Refining a nanobody against a transcriptional repressor

A helix-borne phenylalanine stands out in this site on a transcriptional repressor from Acidaminococcaceae, where the nanobody's framework, CDR2 and CDR3 all meet its ring. Every structure and binding outcome described here is computed, not measured.

Target sequence: MLTKEQLADFLHKNGYKATPQRLAVYECLAQTQEHPTAEMLYERLLPSYPSMSFSTVYKTMDMLHRLNLVKRINAGEESFRYDADTGAHEHICCTKCGRVEDLRLDLALVRKEAGSKSQYDVQSQELYLYGVCPACKMKK

Starting nanobody: EVQLVESGGGLVQAGGSLRLSCAASGSISGLYVMGWYRQAPGKQRVVVASINSAGNTYYSNSVKGRFTISRDNAKNTVYLQMNSLKPEDTAVYYCWLYLPGGLEYWGQGTQVTVSS

Structure prediction before any mutation:
Amino acid sequence: MLTKEQLADFLHKNGYKATPQRLAVYECLAQTQEHPTAEMLYERLLPSYPSMSFSTVYKTMDMLHRLNLVKRINAGEESFRYDADTGAHEHICCTKCGRVEDLRLDLALVRKEAGSKSQYDVQSQELYLYGVCPACKMKK
Amino acid sequence: EVQLVESGGGLVQAGGSLRLSCAASGSISGLYVMGWYRQAPGKQRVVVASINSAGNTYYSNSVKGRFTISRDNAKNTVYLQMNSLKPEDTAVYYCWLYLPGGLEYWGQGTQVTVSS
Repeated sequence: MLTKEQLADFLHKNGYKATPQRLAVYECLAQTQEHPTAEMLYERLLPSYPSMSFSTVYKTMDMLHRLNLVKRINAGEESFRYDADTGAHEHICCTKCGRVEDLRLDLALVRKEAGSKSQYDVQSQELYLYGVCPACKMKK
Repeated sequence: EVQLVESGGGLVQAGGSLRLSCAASGSISGLYVMGWYRQAPGKQRVVVASINSAGNTYYSNSVKGRFTISRDNAKNTVYLQMNSLKPEDTAVYYCWLYLPGGLEYWGQGTQVTVSS
């Protein structure tokens, strides 16, 4: 995750303005371990940024995702959920209730095999897992 | 390319109901959010309600429990059922569509006037 100054420098170097609203959206996402939707971020930002538009949050998250600064979580629900932690962890989604949780997996062997078979210098990956969470299993 | 056609606005007495419709005339697939903003005289345009491609809804606090957003995926149409209307709901209501890649579309707006 980037500091405010690091994000501003990165945006500038990639041809984007580092507006206060853009920095605030990223900072809001980076301060949580939840997987918020754009709607949740909007509600959390309103007290401090009452002129923040709903559309600005969506546009900011889309920009950050295109720049590989955040992960967009596709849980098979076609939703706009996000995570600022782009480190080595994965997501698992409940197919019954839509809960999304962090999961740590060692994917070093998977990346090594992909590089060996493809001859690519593998630079990034996304892994999505789907199942039934413990709570939903208890409701049988 | 995508056009949003709104209908259903008008004049209604406080406590009454209206149903707004917004039809998207282009092809929409994949991730999207559709919904409604409103703009009262002298104020900024603010979100009222939205529904995404997964069917998840959002409501601003000022309309929760009174307004219901719904969709008809076959017609690419969203509806806003507005019940228990108050004079404070008087505004121009805009349909809004967001697609990934920064693509954003707005309707022309429909006036809702709630008289006391």

Numbering is sequential along each chain, with no antibody scheme, and the phenylalanine is target F54. Each variant is compared with the parent sequence, the best design so far. Substitutions are always in the binder.

The first variant combines S53K and W96H. Binder S53 hydrogen-bonds to the backbone of target E78, while W96 in CDR3 lies against target F54, S55 and Y58. It scores far below the parent sequence, with no reliable pose. Histidine may be too small and polar for this aromatic patch, though the lysine could share the blame.

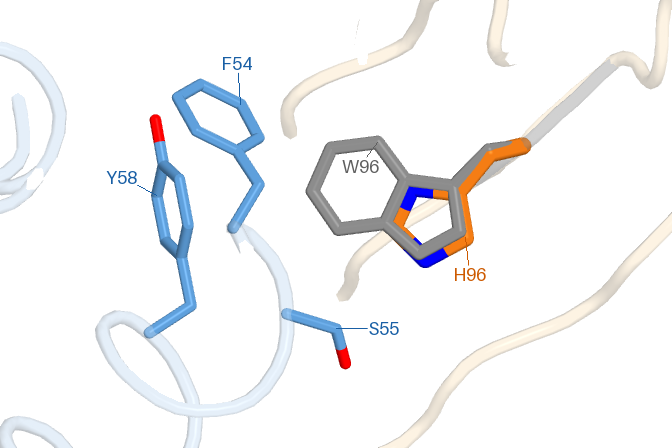
W96H is laid onto the parent pose, with the old side chain gray, the new one orange and target F54, S55 and Y58 blue. In every panel, a dashed line is a polar contact in that particular model; the text follows the consensus of the predictions, so the two can differ.

Next come A54G, Y58W and E104D. Binder A54 touches target E77 and E78. Binder Y58 rests on target E39, Y42, E43 and F54, hydrogen-bonding to E43. Binder E104 hydrogen-bonds to target S55 and forms a salt bridge with K59. The variant scores above the parent sequence, and all three substitutions carry forward. Tryptophan keeps the tyrosine's contacts, aspartate keeps the polar links, and glycine only grazes its neighbours. Binder N52 gains a hydrogen bond to target S79. The broader ring may cover its patch better, but its contribution is not isolated.

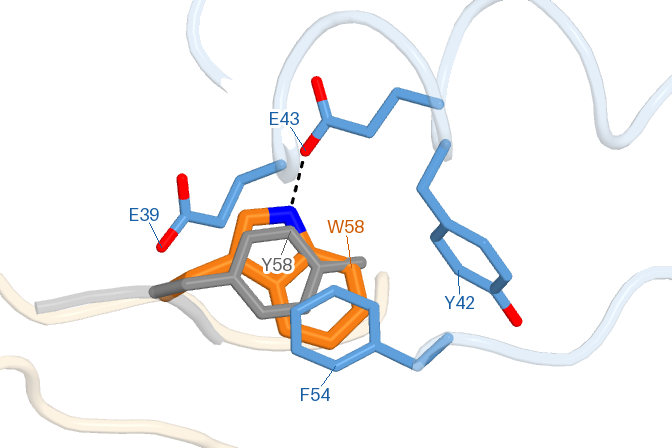
Y58W is shown with target E39, Y42, E43 and F54.

S50I and W96S change two residues that contact target F54, the tryptophan also meeting S55 and Y58. The score falls far below that of the parent sequence, and no dependable complex emerges. Losing the large ring is again a plausible cause, although isoleucine might also crowd target F54.

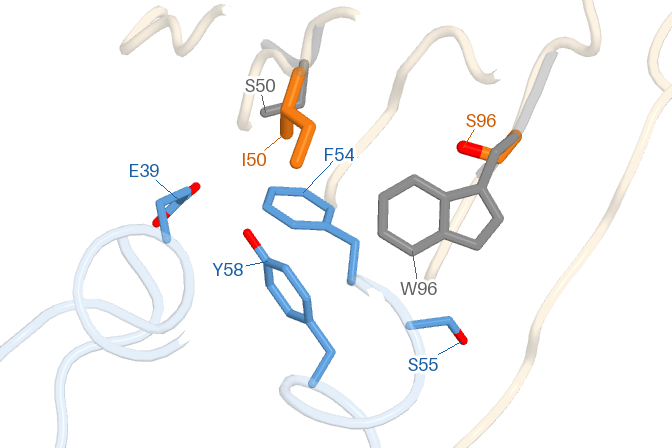
W96S and S50I are laid onto the parent pose beside target E39, F54, S55 and Y58.

Y32I replaces a CDR1 residue that brushes target F80, and W58M replaces the ring against target E39, Y42, E43 and F54. Together they score far below the parent sequence, leaving the binder's placement uncertain. Methionine lacks both a flat face and a donor for target E43, which may matter, as may the changed shape at binder position 32.

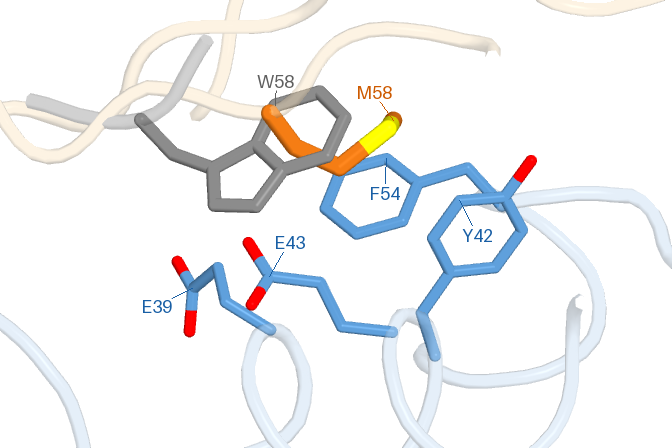
W58M appears among target E39, Y42, E43 and F54.

N52K, S53T and G54V all fall in CDR2. Binder N52 and S53 hydrogen-bond to target S79 and E78 respectively, while binder G54 skims target E77 and E78. This variant scores about level with the parent sequence and is not kept. Lysine forms a salt bridge with target E39 and valine settles against E77 and E78, but threonine finds no lasting partner and some packing on target F80 disappears. Gains and losses may cancel.

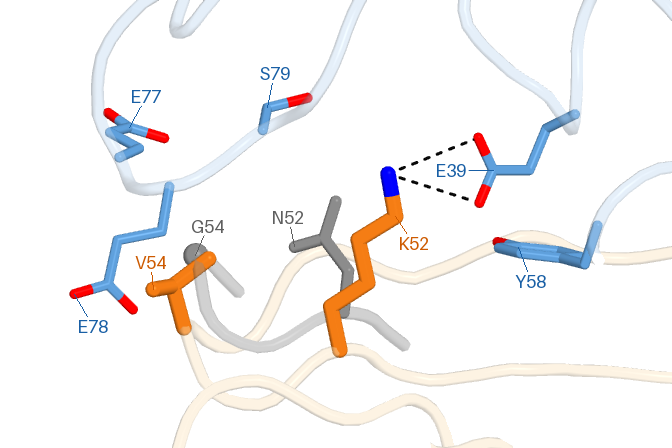
N52K and G54V are shown with target E39, Y58, E77, E78 and S79.

In CDR3, Y98F accompanies D104N. Binder Y98 contacts target Y58, D62 and F80, hydrogen-bonding to D62 and the Y58 backbone, while binder D104 links to target S55 and K59. The pair scores far below the parent sequence, without a convincing pose. One substitution removes a hydroxyl and the other a charge, suggesting that at least one of these polar features is important.

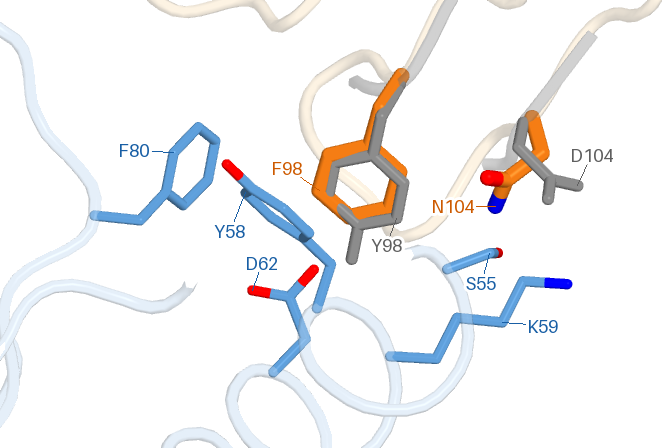
Y98F and D104N are laid onto the parent pose near target S55, Y58, K59, D62 and F80.

L31F and N52Y alter the leucine lying on target E78, S79 and F80 and the asparagine bonded to S79. The result scores below the parent sequence. Tyrosine hydrogen-bonds to target E39 and Y58, but phenylalanine retains only F80, and binder V33 and Y98 both lose that target ring. The added bulk may make new contacts at the expense of existing ones.

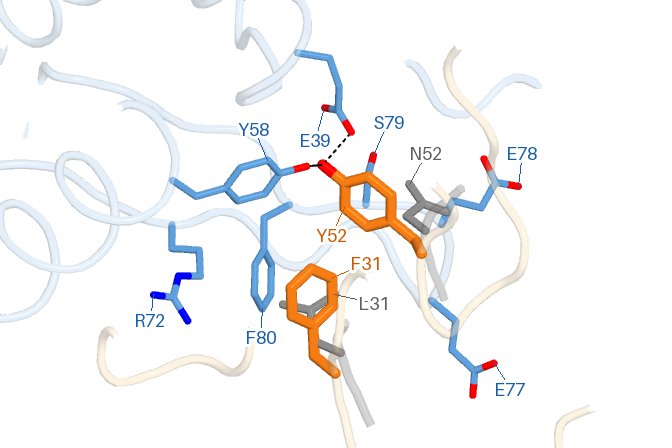
N52Y and L31F appear with target E39, Y58, E78, S79 and F80.

Another variant joins L31E, S50Y and Y98E. The leucine sits along target E78 to F80, the serine against F54, and the tyrosine against Y58, D62 and F80. It lands far below the parent sequence and cannot be placed with confidence. The glutamates could be repelled by target E78 and D62, and tyrosine may not fit the serine's space.

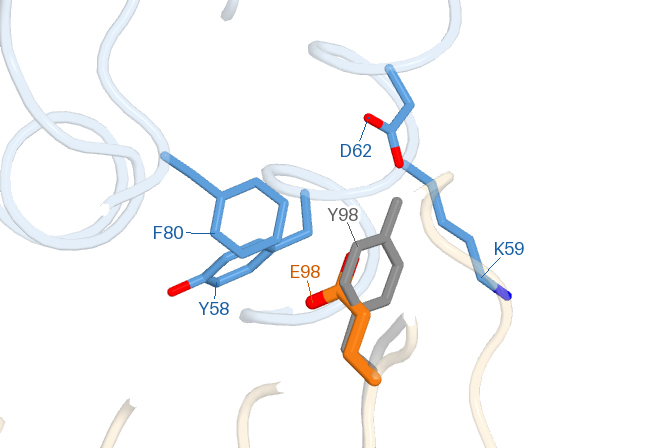
Y98E is laid onto the parent pose beside target Y58, K59, D62 and F80.

Y32N, N52Q and W58F change, respectively, a light contact with target F80, the hydrogen bond to S79, and the ring beside Y42 and F54. The score is roughly unchanged, so the parent sequence stays. Asparagine still brushes target F80, glutamine bonds to E39, and phenylalanine keeps the tryptophan's packing partners without the E43 hydrogen bond. An aromatic face at binder position 58 thus seems more important than that bond.

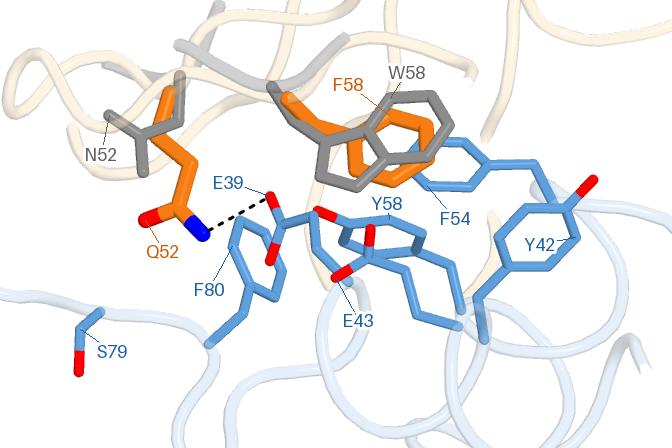
W58F and N52Q are shown with target E39, Y42, E43, F54 and S79.

L31F returns alongside S53R. The leucine contacts target E78, S79 and F80, and the serine hydrogen-bonds to the backbone and side chain of E78. Scoring above the parent sequence, this variant replaces it. Arginine lies against target E78 and forms a salt bridge, whereas phenylalanine scarcely reaches E78. Binder Y98 gains target K59, although the bond to S79 and some F80 packing are lost. The new charge pair is the likelier benefit.

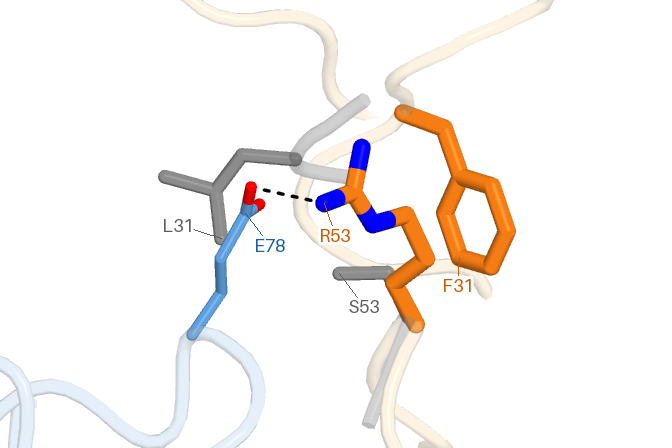
L31F and S53R appear beside target E78, with the old binder laid onto the new pose.

Y32L and Y98I replace two tyrosines, the first now resting on target F80, the second on target Y58, K59 and D62. The variant scores below the parent sequence. Leucine meets target D62 and isoleucine meets S55 and Y58, but the hydrogen bonds of binder Y98 vanish, and binder W96 loses target Y58. Aliphatic packing seems a poor replacement for those polar links.

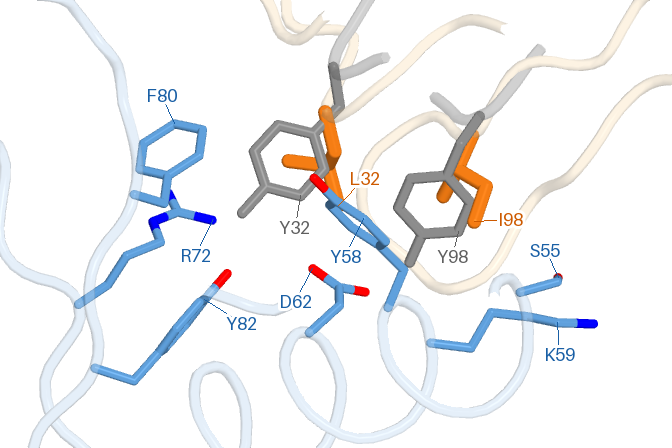
Y98I and Y32L are shown with target S55, Y58, K59, D62 and F80.

G54D and G102K add side chains to glycines, one grazing target E77 and the other bonding through its backbone to target D62. They score far below the parent sequence, with no trustworthy pose. Aspartate may be repelled by the target's acidic loop, and either binder loop may need glycine's flexibility.

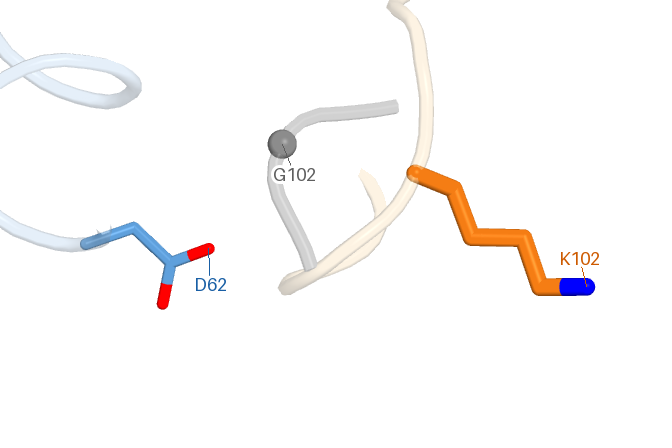
G102K is laid onto the parent pose next to target D62.

With Y32V and D104Y, the residues exchanged are the tyrosine on target F80 and the aspartate linked to target S55 and K59. This combination also scores far below the parent sequence, and its pose is unresolved. Both variants that remove the charge at binder position 104 fare badly, which points to the salt bridge, though neither isolates it.

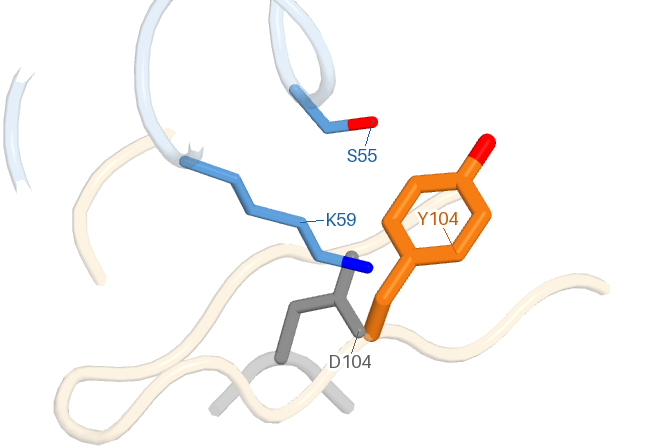
D104Y appears with target S55 and K59.

F31L restores the original leucine, and P100R changes CDR3. The outgoing phenylalanine and proline make only glancing contact with target E78 and D62 respectively. The variant scores above the parent sequence, and both substitutions are kept. Leucine regains target E78 and F80. Arginine rests on target Y58, forms a salt bridge with D62 and hydrogen-bonds to Y82, while CDR2 gains hydrogen bonds to target E77 and E78. These gains apparently outweigh the nearby positive charge of target R72 and the loss of some other CDR3 contacts with target Y58 and D62.

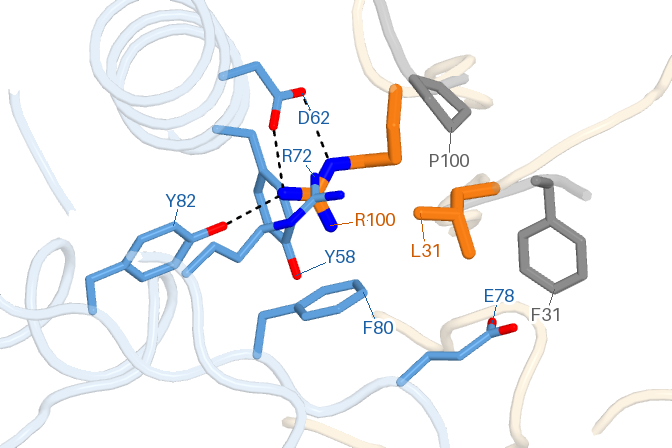
P100R and F31L are shown with target Y58, D62, R72, E78, F80 and Y82.

V33Y and R53S replace the valine against target Y58 and the arginine paired with target E78. The score drops far below that of the parent sequence, and no credible pose remains. Since earlier parents tolerate serine at position 53, crowding by the tyrosine is the stronger suspect, perhaps compounded by the lost salt bridge.

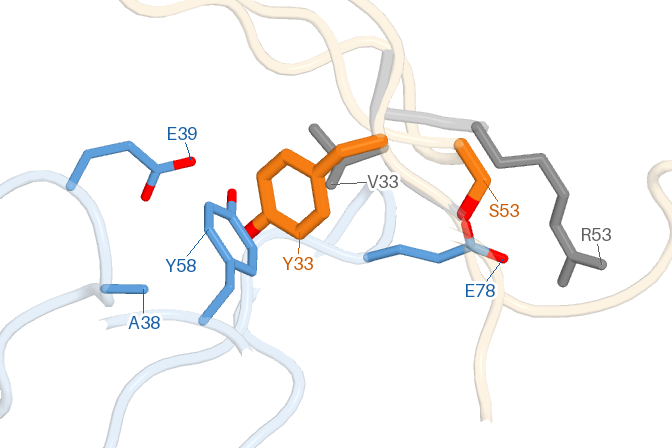
V33Y and R53S are laid onto the parent pose near target A38, E39, Y58 and E78.

N52K, R53I and N56F revisit CDR2. Binder N52 bonds to the backbone of target E77 and E78, binder R53 pairs with target E78, and binder N56 touches target S79. The trio scores below the parent sequence. Lysine pairs with target E39 and phenylalanine covers E77 and S79, but isoleucine has no stable contact and binder G54 loses its bond to target E78. Dismantling the network around that glutamate probably costs more than the new contacts return.

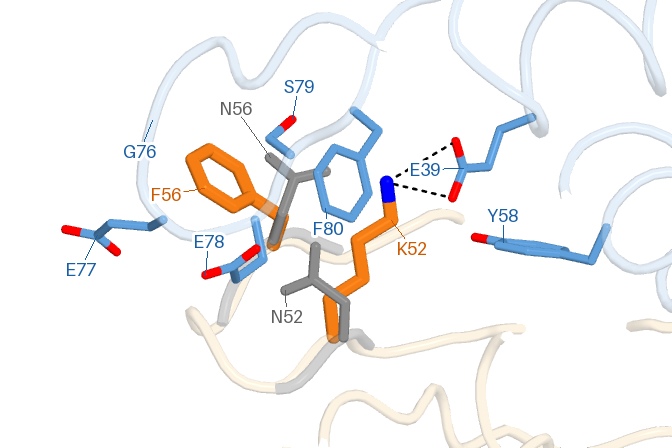
N52K and N56F appear with target E39, E77, E78 and S79.

The best design overall carries S53R, A54G, Y58W, P100R and E104D. It scores far above the starting nanobody, and its interface is predicted with moderate confidence.

Final nanobody: EVQLVESGGGLVQAGGSLRLSCAASGSISGLYVMGWYRQAPGKQRVVVASINRGGNTWYSNSVKGRFTISRDNAKNTVYLQMNSLKPEDTAVYYCWLYLRGGLDYWGQGTQVTVSS

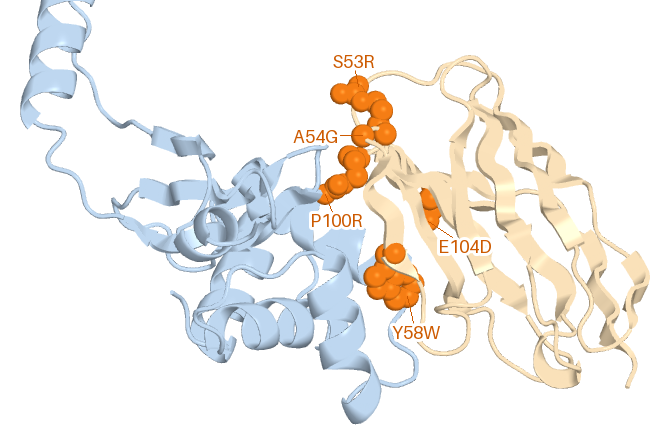
The whole complex shows the target in pale blue and the binder in pale orange, with side chains that differ from the start as orange spheres.

Against this target, the predictions favor aromatic packing around target F54, supplied by binder W96 and a ring at binder position 58. Around that core they favor complementary charges: binder R53 for target E78, binder R100 for target D62, and an acidic residue at binder position 104 for target K59. Binder Y98 adds a hydroxyl for target D62, L31 in CDR1 covers target F80, and framework Y37, Q44 and V47 extend the interface. Because substitutions come in groups, these preferences are inferences. On that basis, the predictions favor keeping binder positions 33, 50 and 102 small, and avoiding acidic side chains near target D62, E77 and E78 or new contacts that displace the existing polar network.